Variants of a minibinder against the His repressor

The target is the bacterial His repressor.

Target sequence: MKQREDAARGAQARDGLARVLAALADPASVDAFLDDLCTPAEIEALADRWSVVPLLAEGMSYRQIHDETGVSVTTVGRIARCLDAGAGGYRAALEHRDEHPAGLPTA

Starting binder sequence: MSARRRREFLDPDWSYEEAMETLRDFDRENREDPFSPEEFEGDIDMLELIVEFFVEHARRTGEYSREQIREAIREYERLRRLQ

All structures and binding outcomes described here were predicted by computer, and none was measured.

Trial 1 replaced L with H at position 47, in the binder's third helix, and the variant was expected to be a far weaker binder than the starting design. L47 had only grazed target T74, and with histidine there the complex could not be modelled reliably. So slight a contact hardly explained the loss, though the leucine may have helped hold the binder's own helices together. The starting design remained the template, the sequence on which the next trial was built.

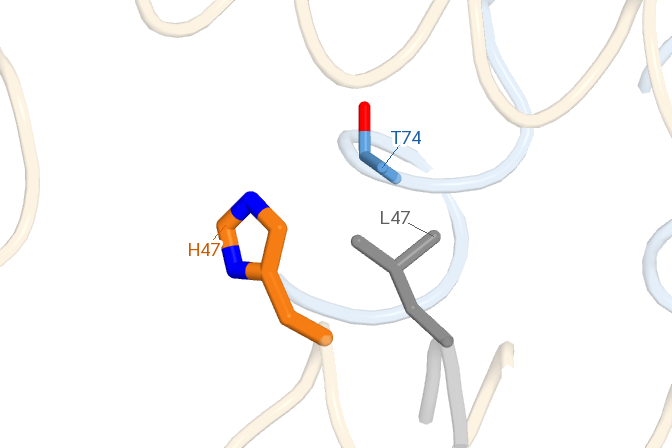
L to H at position 47 near target T74, overlaid on the template's pose, with the old side chain in gray, the new one in orange and the target in blue. These views use one predicted model apiece and draw its polar contacts as dashes; a bond that most other predictions lack is treated as absent in the text.

Trial 2 changed D to A at position 13, in the loop after the first helix, and predicted binding stayed about the same. Both residues hydrogen-bonded to target R63 through the binder's backbone, which probably explained why the carboxylate was dispensable. The replacement was not carried forward.

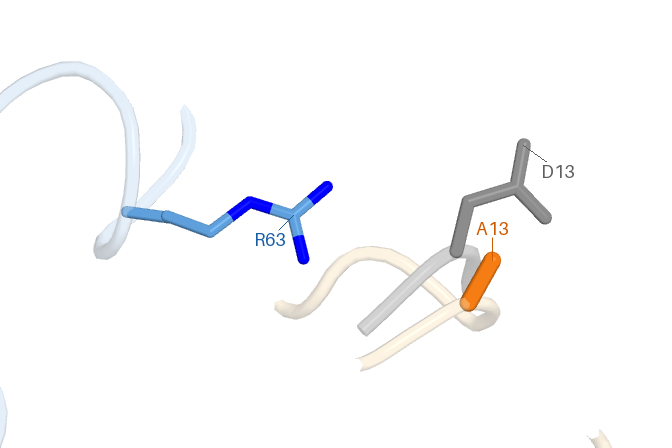
D to A at position 13, with target R63.

Trial 3 reversed two charges in the second helix, E to K at position 18 and E to R at position 29. A much weaker binder was expected. In the template, E18 had formed a salt bridge with target R63, and E29 had hydrogen-bonded to target S72. The variant had no dependable placement on the target. Repulsion between the new lysine and R63 was a plausible cause, but the two replacements were not tested separately.

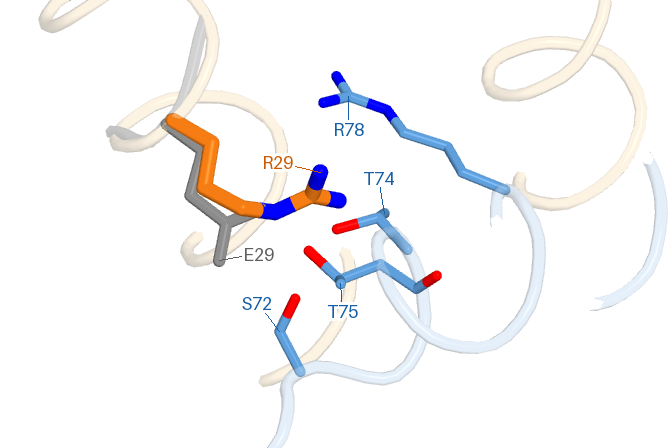
E to R at position 29, overlaid on the template's pose, with target S72, T74, T75 and R78.

In trial 4, F to M at position 26 in the second helix gave what was expected to be a far weaker binder. F26 had touched target T74 only lightly, and no trustworthy complex emerged with methionine. The contacts offered little explanation, although the rigid aromatic ring may have supported local packing in a way that a flexible chain could not.

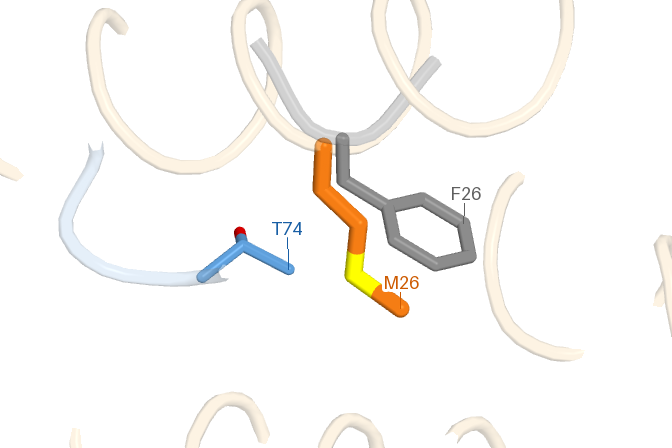
F to M at position 26, with target T74.

Trial 5 combined F to W at position 9, in the first helix, with M to Y at position 46, in the third. This too was expected to be a much weaker binder. Binder F9 had rested against target G59 and Y62, with a backbone-to-backbone hydrogen bond to Y62, while binder M46 had lain against target Y62, V73, T74 and G77. The variant's binding mode was uncertain. Both replacements added bulk near the same target tyrosine, so crowding was a reasonable inference, though either could have been responsible.

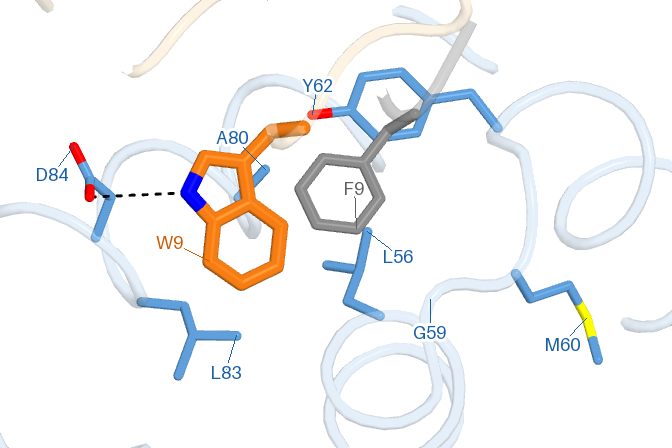
F to W at position 9, with target L56, G59, M60, Y62, A80, L83 and D84.

Trial 6 changed D to Q at position 11, in the first loop, and D to L at position 43, in the third helix. The result was expected to be a stronger binder, and it became the template. Binder D11 had formed a salt bridge with target R63, whereas Q11 hydrogen-bonded to that arginine and leaned on target S61. Binder D43 had paired with target R78 and R81, and L43 gave up those salt bridges while packing against target G77 and R78.

The second helix's contacts changed as well. Binder T22 and F26 gained backbone hydrogen bonds to target T74, binder E29 settled against the same threonine, and binder E21 lost its hydrogen bond to target H66. A helical glycine and the aliphatic stem of an arginine offer a largely nonpolar surface, which may have suited leucine, but the gain could be credited only to the pair of replacements.

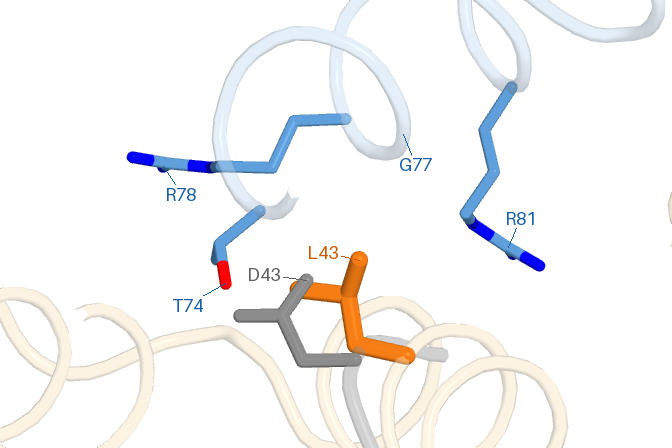
D to L at position 43, with target T74, G77, R78 and R81.

Trial 7, E to Q at position 21 in the second helix, was expected to give a binder about as strong as the new template. E21 by now only brushed target H66, and Q21 made no lasting contact with the target. Binder W14 also stopped packing against target R63, with no evident net cost. Position 21 appeared peripheral, and the template kept its glutamate.

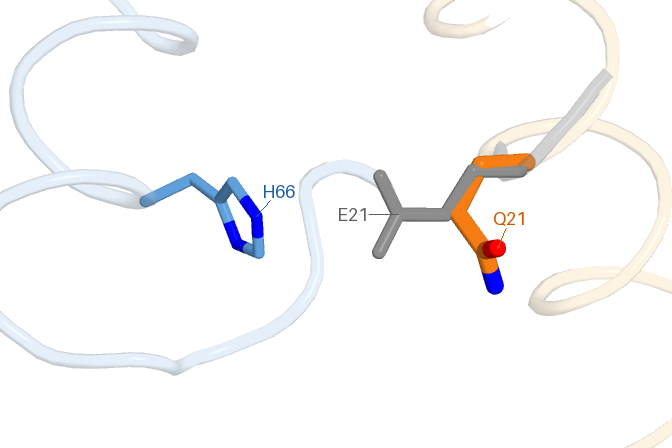
E to Q at position 21, with target H66.

Trial 8 paired R to Y at position 6, in the first helix, with M to S at position 46, and the prediction was for a far weaker binder. Binder R6 had sat against target R81 despite their like charges. Y6 removed that repulsion, packed against target A80 and R81, and hydrogen-bonded to target D84. S46, however, lost the methionine's hold on target Y62 and V73 and found no steady partner. The missing hydrophobic packing probably outweighed anything the tyrosine offered, though neither replacement was tried alone.

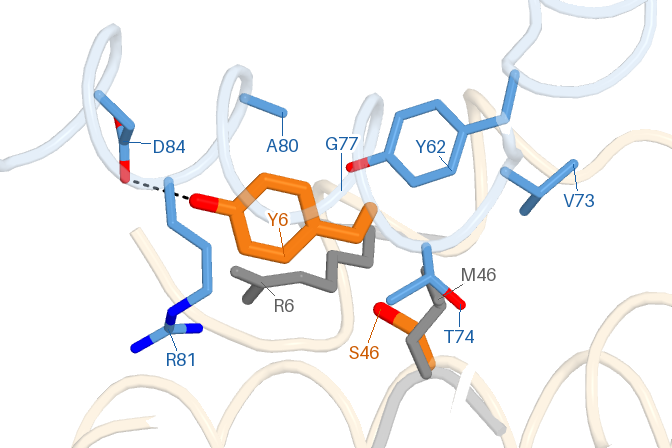
R to Y at position 6 and M to S at position 46, with target Y62, V73, T74, G77, A80, R81 and D84.

Trial 9 made the replacement of M to Y at position 46 on its own. It was expected to produce a much weaker binder. The tyrosine still reached target Y62 but no longer packed against V73, and binder W14 lost its contact with target R63. A flexible methionine could apparently lie against both Y62 and V73 where a broad, rigid ring could not. This suggested that Y46 could have accounted for the result of trial 5, while leaving the effect of W9 unknown.

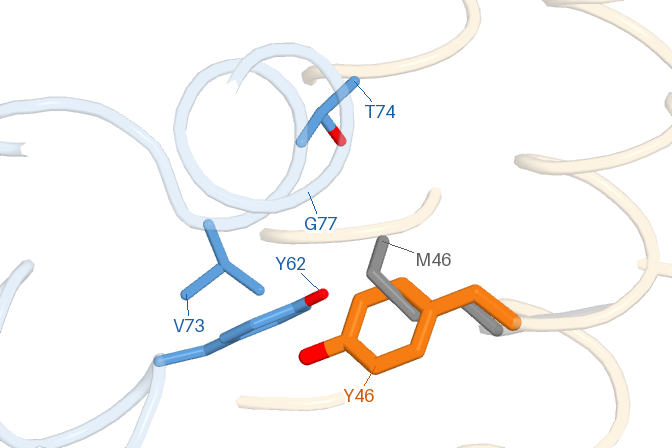
M to Y at position 46, with target Y62, V73, T74 and G77.

With E to W at position 39, in the third helix, trial 10 was also expected to yield a far weaker binder. Binder E39 had made a salt bridge with target R78, and the tryptophan variant could not be positioned with any certainty. Loss of the charge pair, the bulk of the indole, or both may have been to blame.

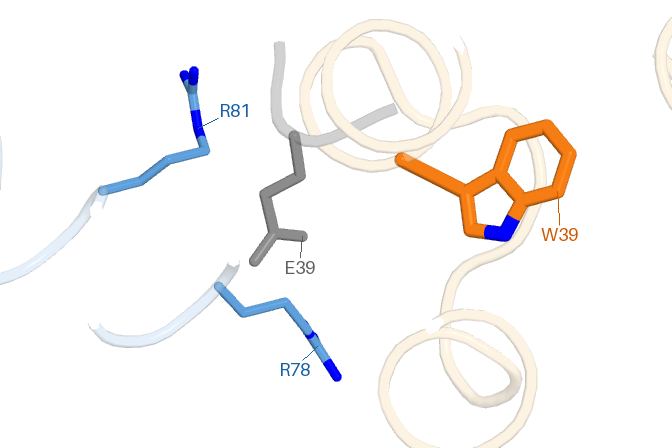
E to W at position 39, overlaid on the template's pose, with target R78 and R81.

Trial 11 changed G to Y at position 42, a turn further along the same helix, and a stronger binder was expected. The glycine had scarcely reached target R81, whereas the tyrosine packed against it. Binder E39 also came to rest on R81, and binder L10 and Q11 gained backbone hydrogen bonds to target R63, although Q11 left target S61. Aromatic rings often lie favorably against arginine, and replacing glycine tends to steady a helix, so either effect may have contributed. This variant, carrying Q11, Y42 and L43, became the template.

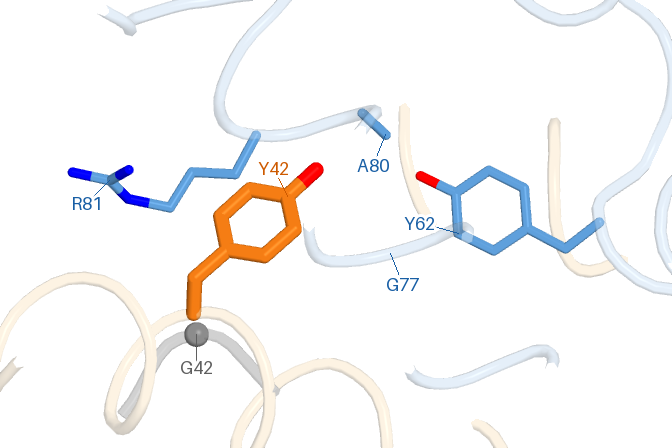
G to Y at position 42, with target Y62, G77, A80 and R81.

Trial 12 brought together S to H at position 2, in the first helix, and D to Y at position 33, in the loop before the third. The variant was expected to be a weaker binder. Binder S2 had been in marginal contact with target D84, and binder D33 had formed a salt bridge with target R78. Neither new residue engaged the target consistently. Binder M1 picked up a contact with D84, but L10 and Q11 lost their backbone hydrogen bonds to target R63. The lost salt bridge seemed the likelier cause, although this trial did not isolate it.

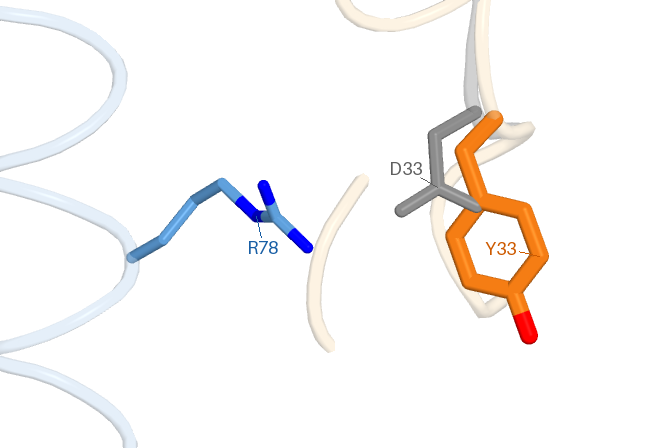
D to Y at position 33, with target R78.

In trial 13 the replacements were Q to S at position 11 and M to I at position 46, and together they were expected to make a much weaker binder. S11 hydrogen-bonded to target R63 in place of the backbone bond from Q11, and binder L10 lost its own backbone bond to that arginine. I46 retained contact with target Y62 but not V73, as tyrosine had. The serine's share was unknown, but the pattern suggested that hydrophobicity alone was insufficient at position 46, and that the shorter, branched isoleucine lacked the necessary reach.

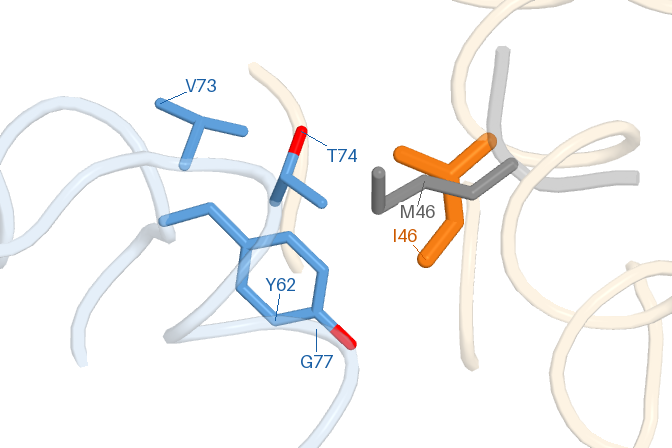
M to I at position 46, with target Y62, V73, T74 and G77.

Trial 14 changed L to Y at position 43, for which a far weaker binder was predicted. Leucine had packed against target G77 and R78, while tyrosine met T74 and R78 instead. Contacts also shifted around the binder's first loop, where L10, Q11 and P12 lost their backbone hydrogen bonds to target R63. In exchange, Q11 touched target S61 and made a different hydrogen bond to R63, and binder D13 formed a salt bridge with it. The ring was perhaps too large to sit over G77 without disturbing the rest of the interface.

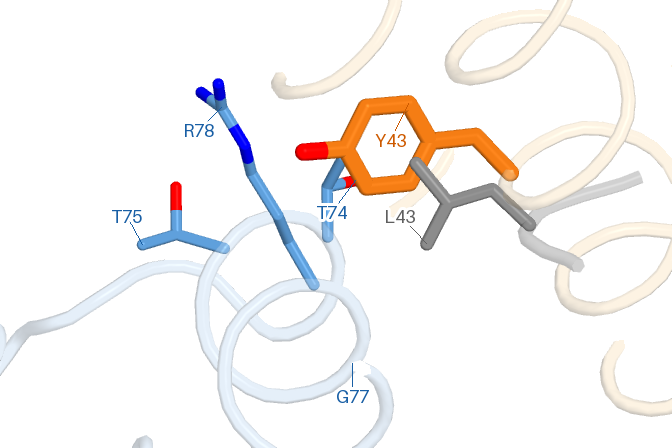
L to Y at position 43, with target T74, T75, G77 and R78.

Trial 15 combined D to A at position 13 with M to Q at position 46, and was expected to give a much weaker binder. A13 preserved the backbone hydrogen bond to target R63. Q46 lay against target Y62 and hydrogen-bonded to the backbone of V73, but no longer packed against that valine. Binder F9 lost its contact with target G59 and its backbone bond to Y62, and binder L10 came away from Y62. Since A13 had been neutral on the earlier template, glutamine was the probable cause. It has nearly the length of methionine, but its polar amide seemed a poor match for this patch.

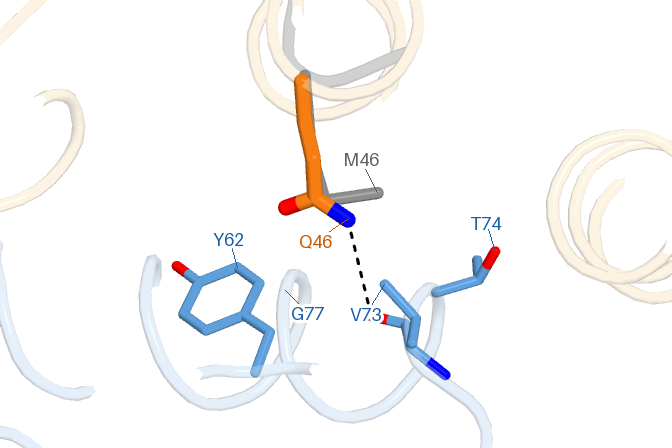
M to Q at position 46, with target Y62, V73, T74 and G77.

Trial 16 made the replacement of T to Y at position 22, in the second helix. The expectation was again a far weaker binder. Both residues packed against target V73, but only threonine made the backbone hydrogen bond to target T74. Binder L10, Q11 and P12 also lost their backbone bonds to target R63. New packing of Q11 against R63 and of binder F35 against T74, along with a salt bridge from binder D13 to R63, did not compensate. As in trial 14, a large ring may have shifted how the binder sat.

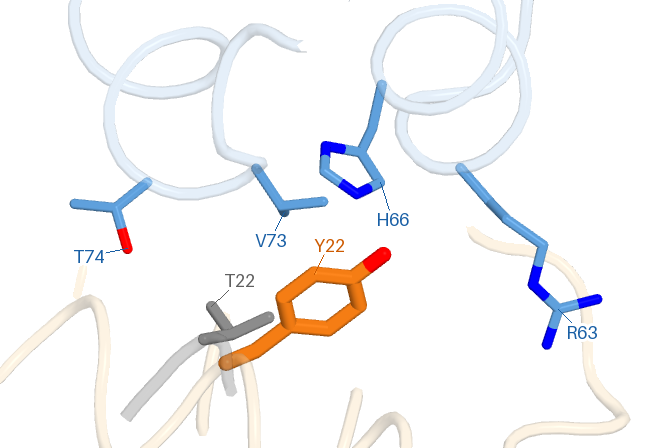
T to Y at position 22, with target R63, H66, V73 and T74.

Trial 17 changed S to N at position 2, and the variant was expected to be neither a stronger nor a weaker binder. The serine's faint contact with target D84 disappeared, and asparagine found no stable partner on the target. That fitted a minor role for position 2 and added some weight to the suspicion that D33 had mattered in trial 12. The template was left unchanged.

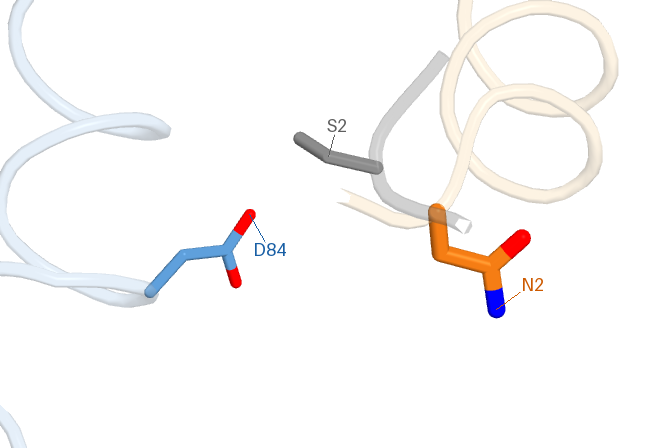
S to N at position 2, with target D84.

The best design overall was that of trial 11, which differed from the start by D to Q at position 11, G to Y at position 42 and D to L at position 43. It was expected to be a far stronger binder than the starting design, and its interface was modelled with confidence.

Final binder sequence: MSARRRREFLQPDWSYEEAMETLRDFDRENREDPFSPEEFEYLIDMLELIVEFFVEHARRTGEYSREQIREAIREYERLRRLQ

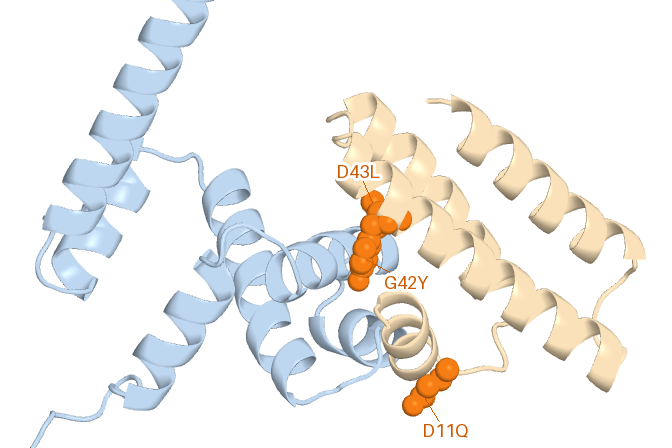
The whole final complex, with the target in pale blue, the binder in pale orange and the side chains that differ from the start as orange spheres.

Against this target, the predictions favored a long, flexible, nonpolar side chain at binder position 46, spanning target Y62 and V73. Every variant that replaced this methionine, whether with tyrosine, serine, isoleucine or glutamine, fared much worse. Nearby they favored an aromatic ring at position 42 against target R81, and a medium-sized aliphatic residue at position 43 over target G77 and R78, with the caveat that leucine arrived together with Q11. Binder F9, L10 and W14 supplied further packing around target Y62 and V73, while the compact T22, along with F26 and E29, met the target's stretch from S72 to T75.

The predictions also favored keeping acids at binder positions 33 and 39 beside target R78, and probably at position 18 beside target R63. That arginine was otherwise held largely by the backbone of binder residues 10 to 13, and not every salt bridge needed preserving. Positions 2, 13 and 21 tolerated the mild replacements tried singly. The changes to avoid were large rings at positions 22, 39, 43 and 46, the paired switch to positive charge at 18 and 29, and methionine at 26 or histidine at 47, where the original hydrophobic residues mattered more than their light contacts suggested.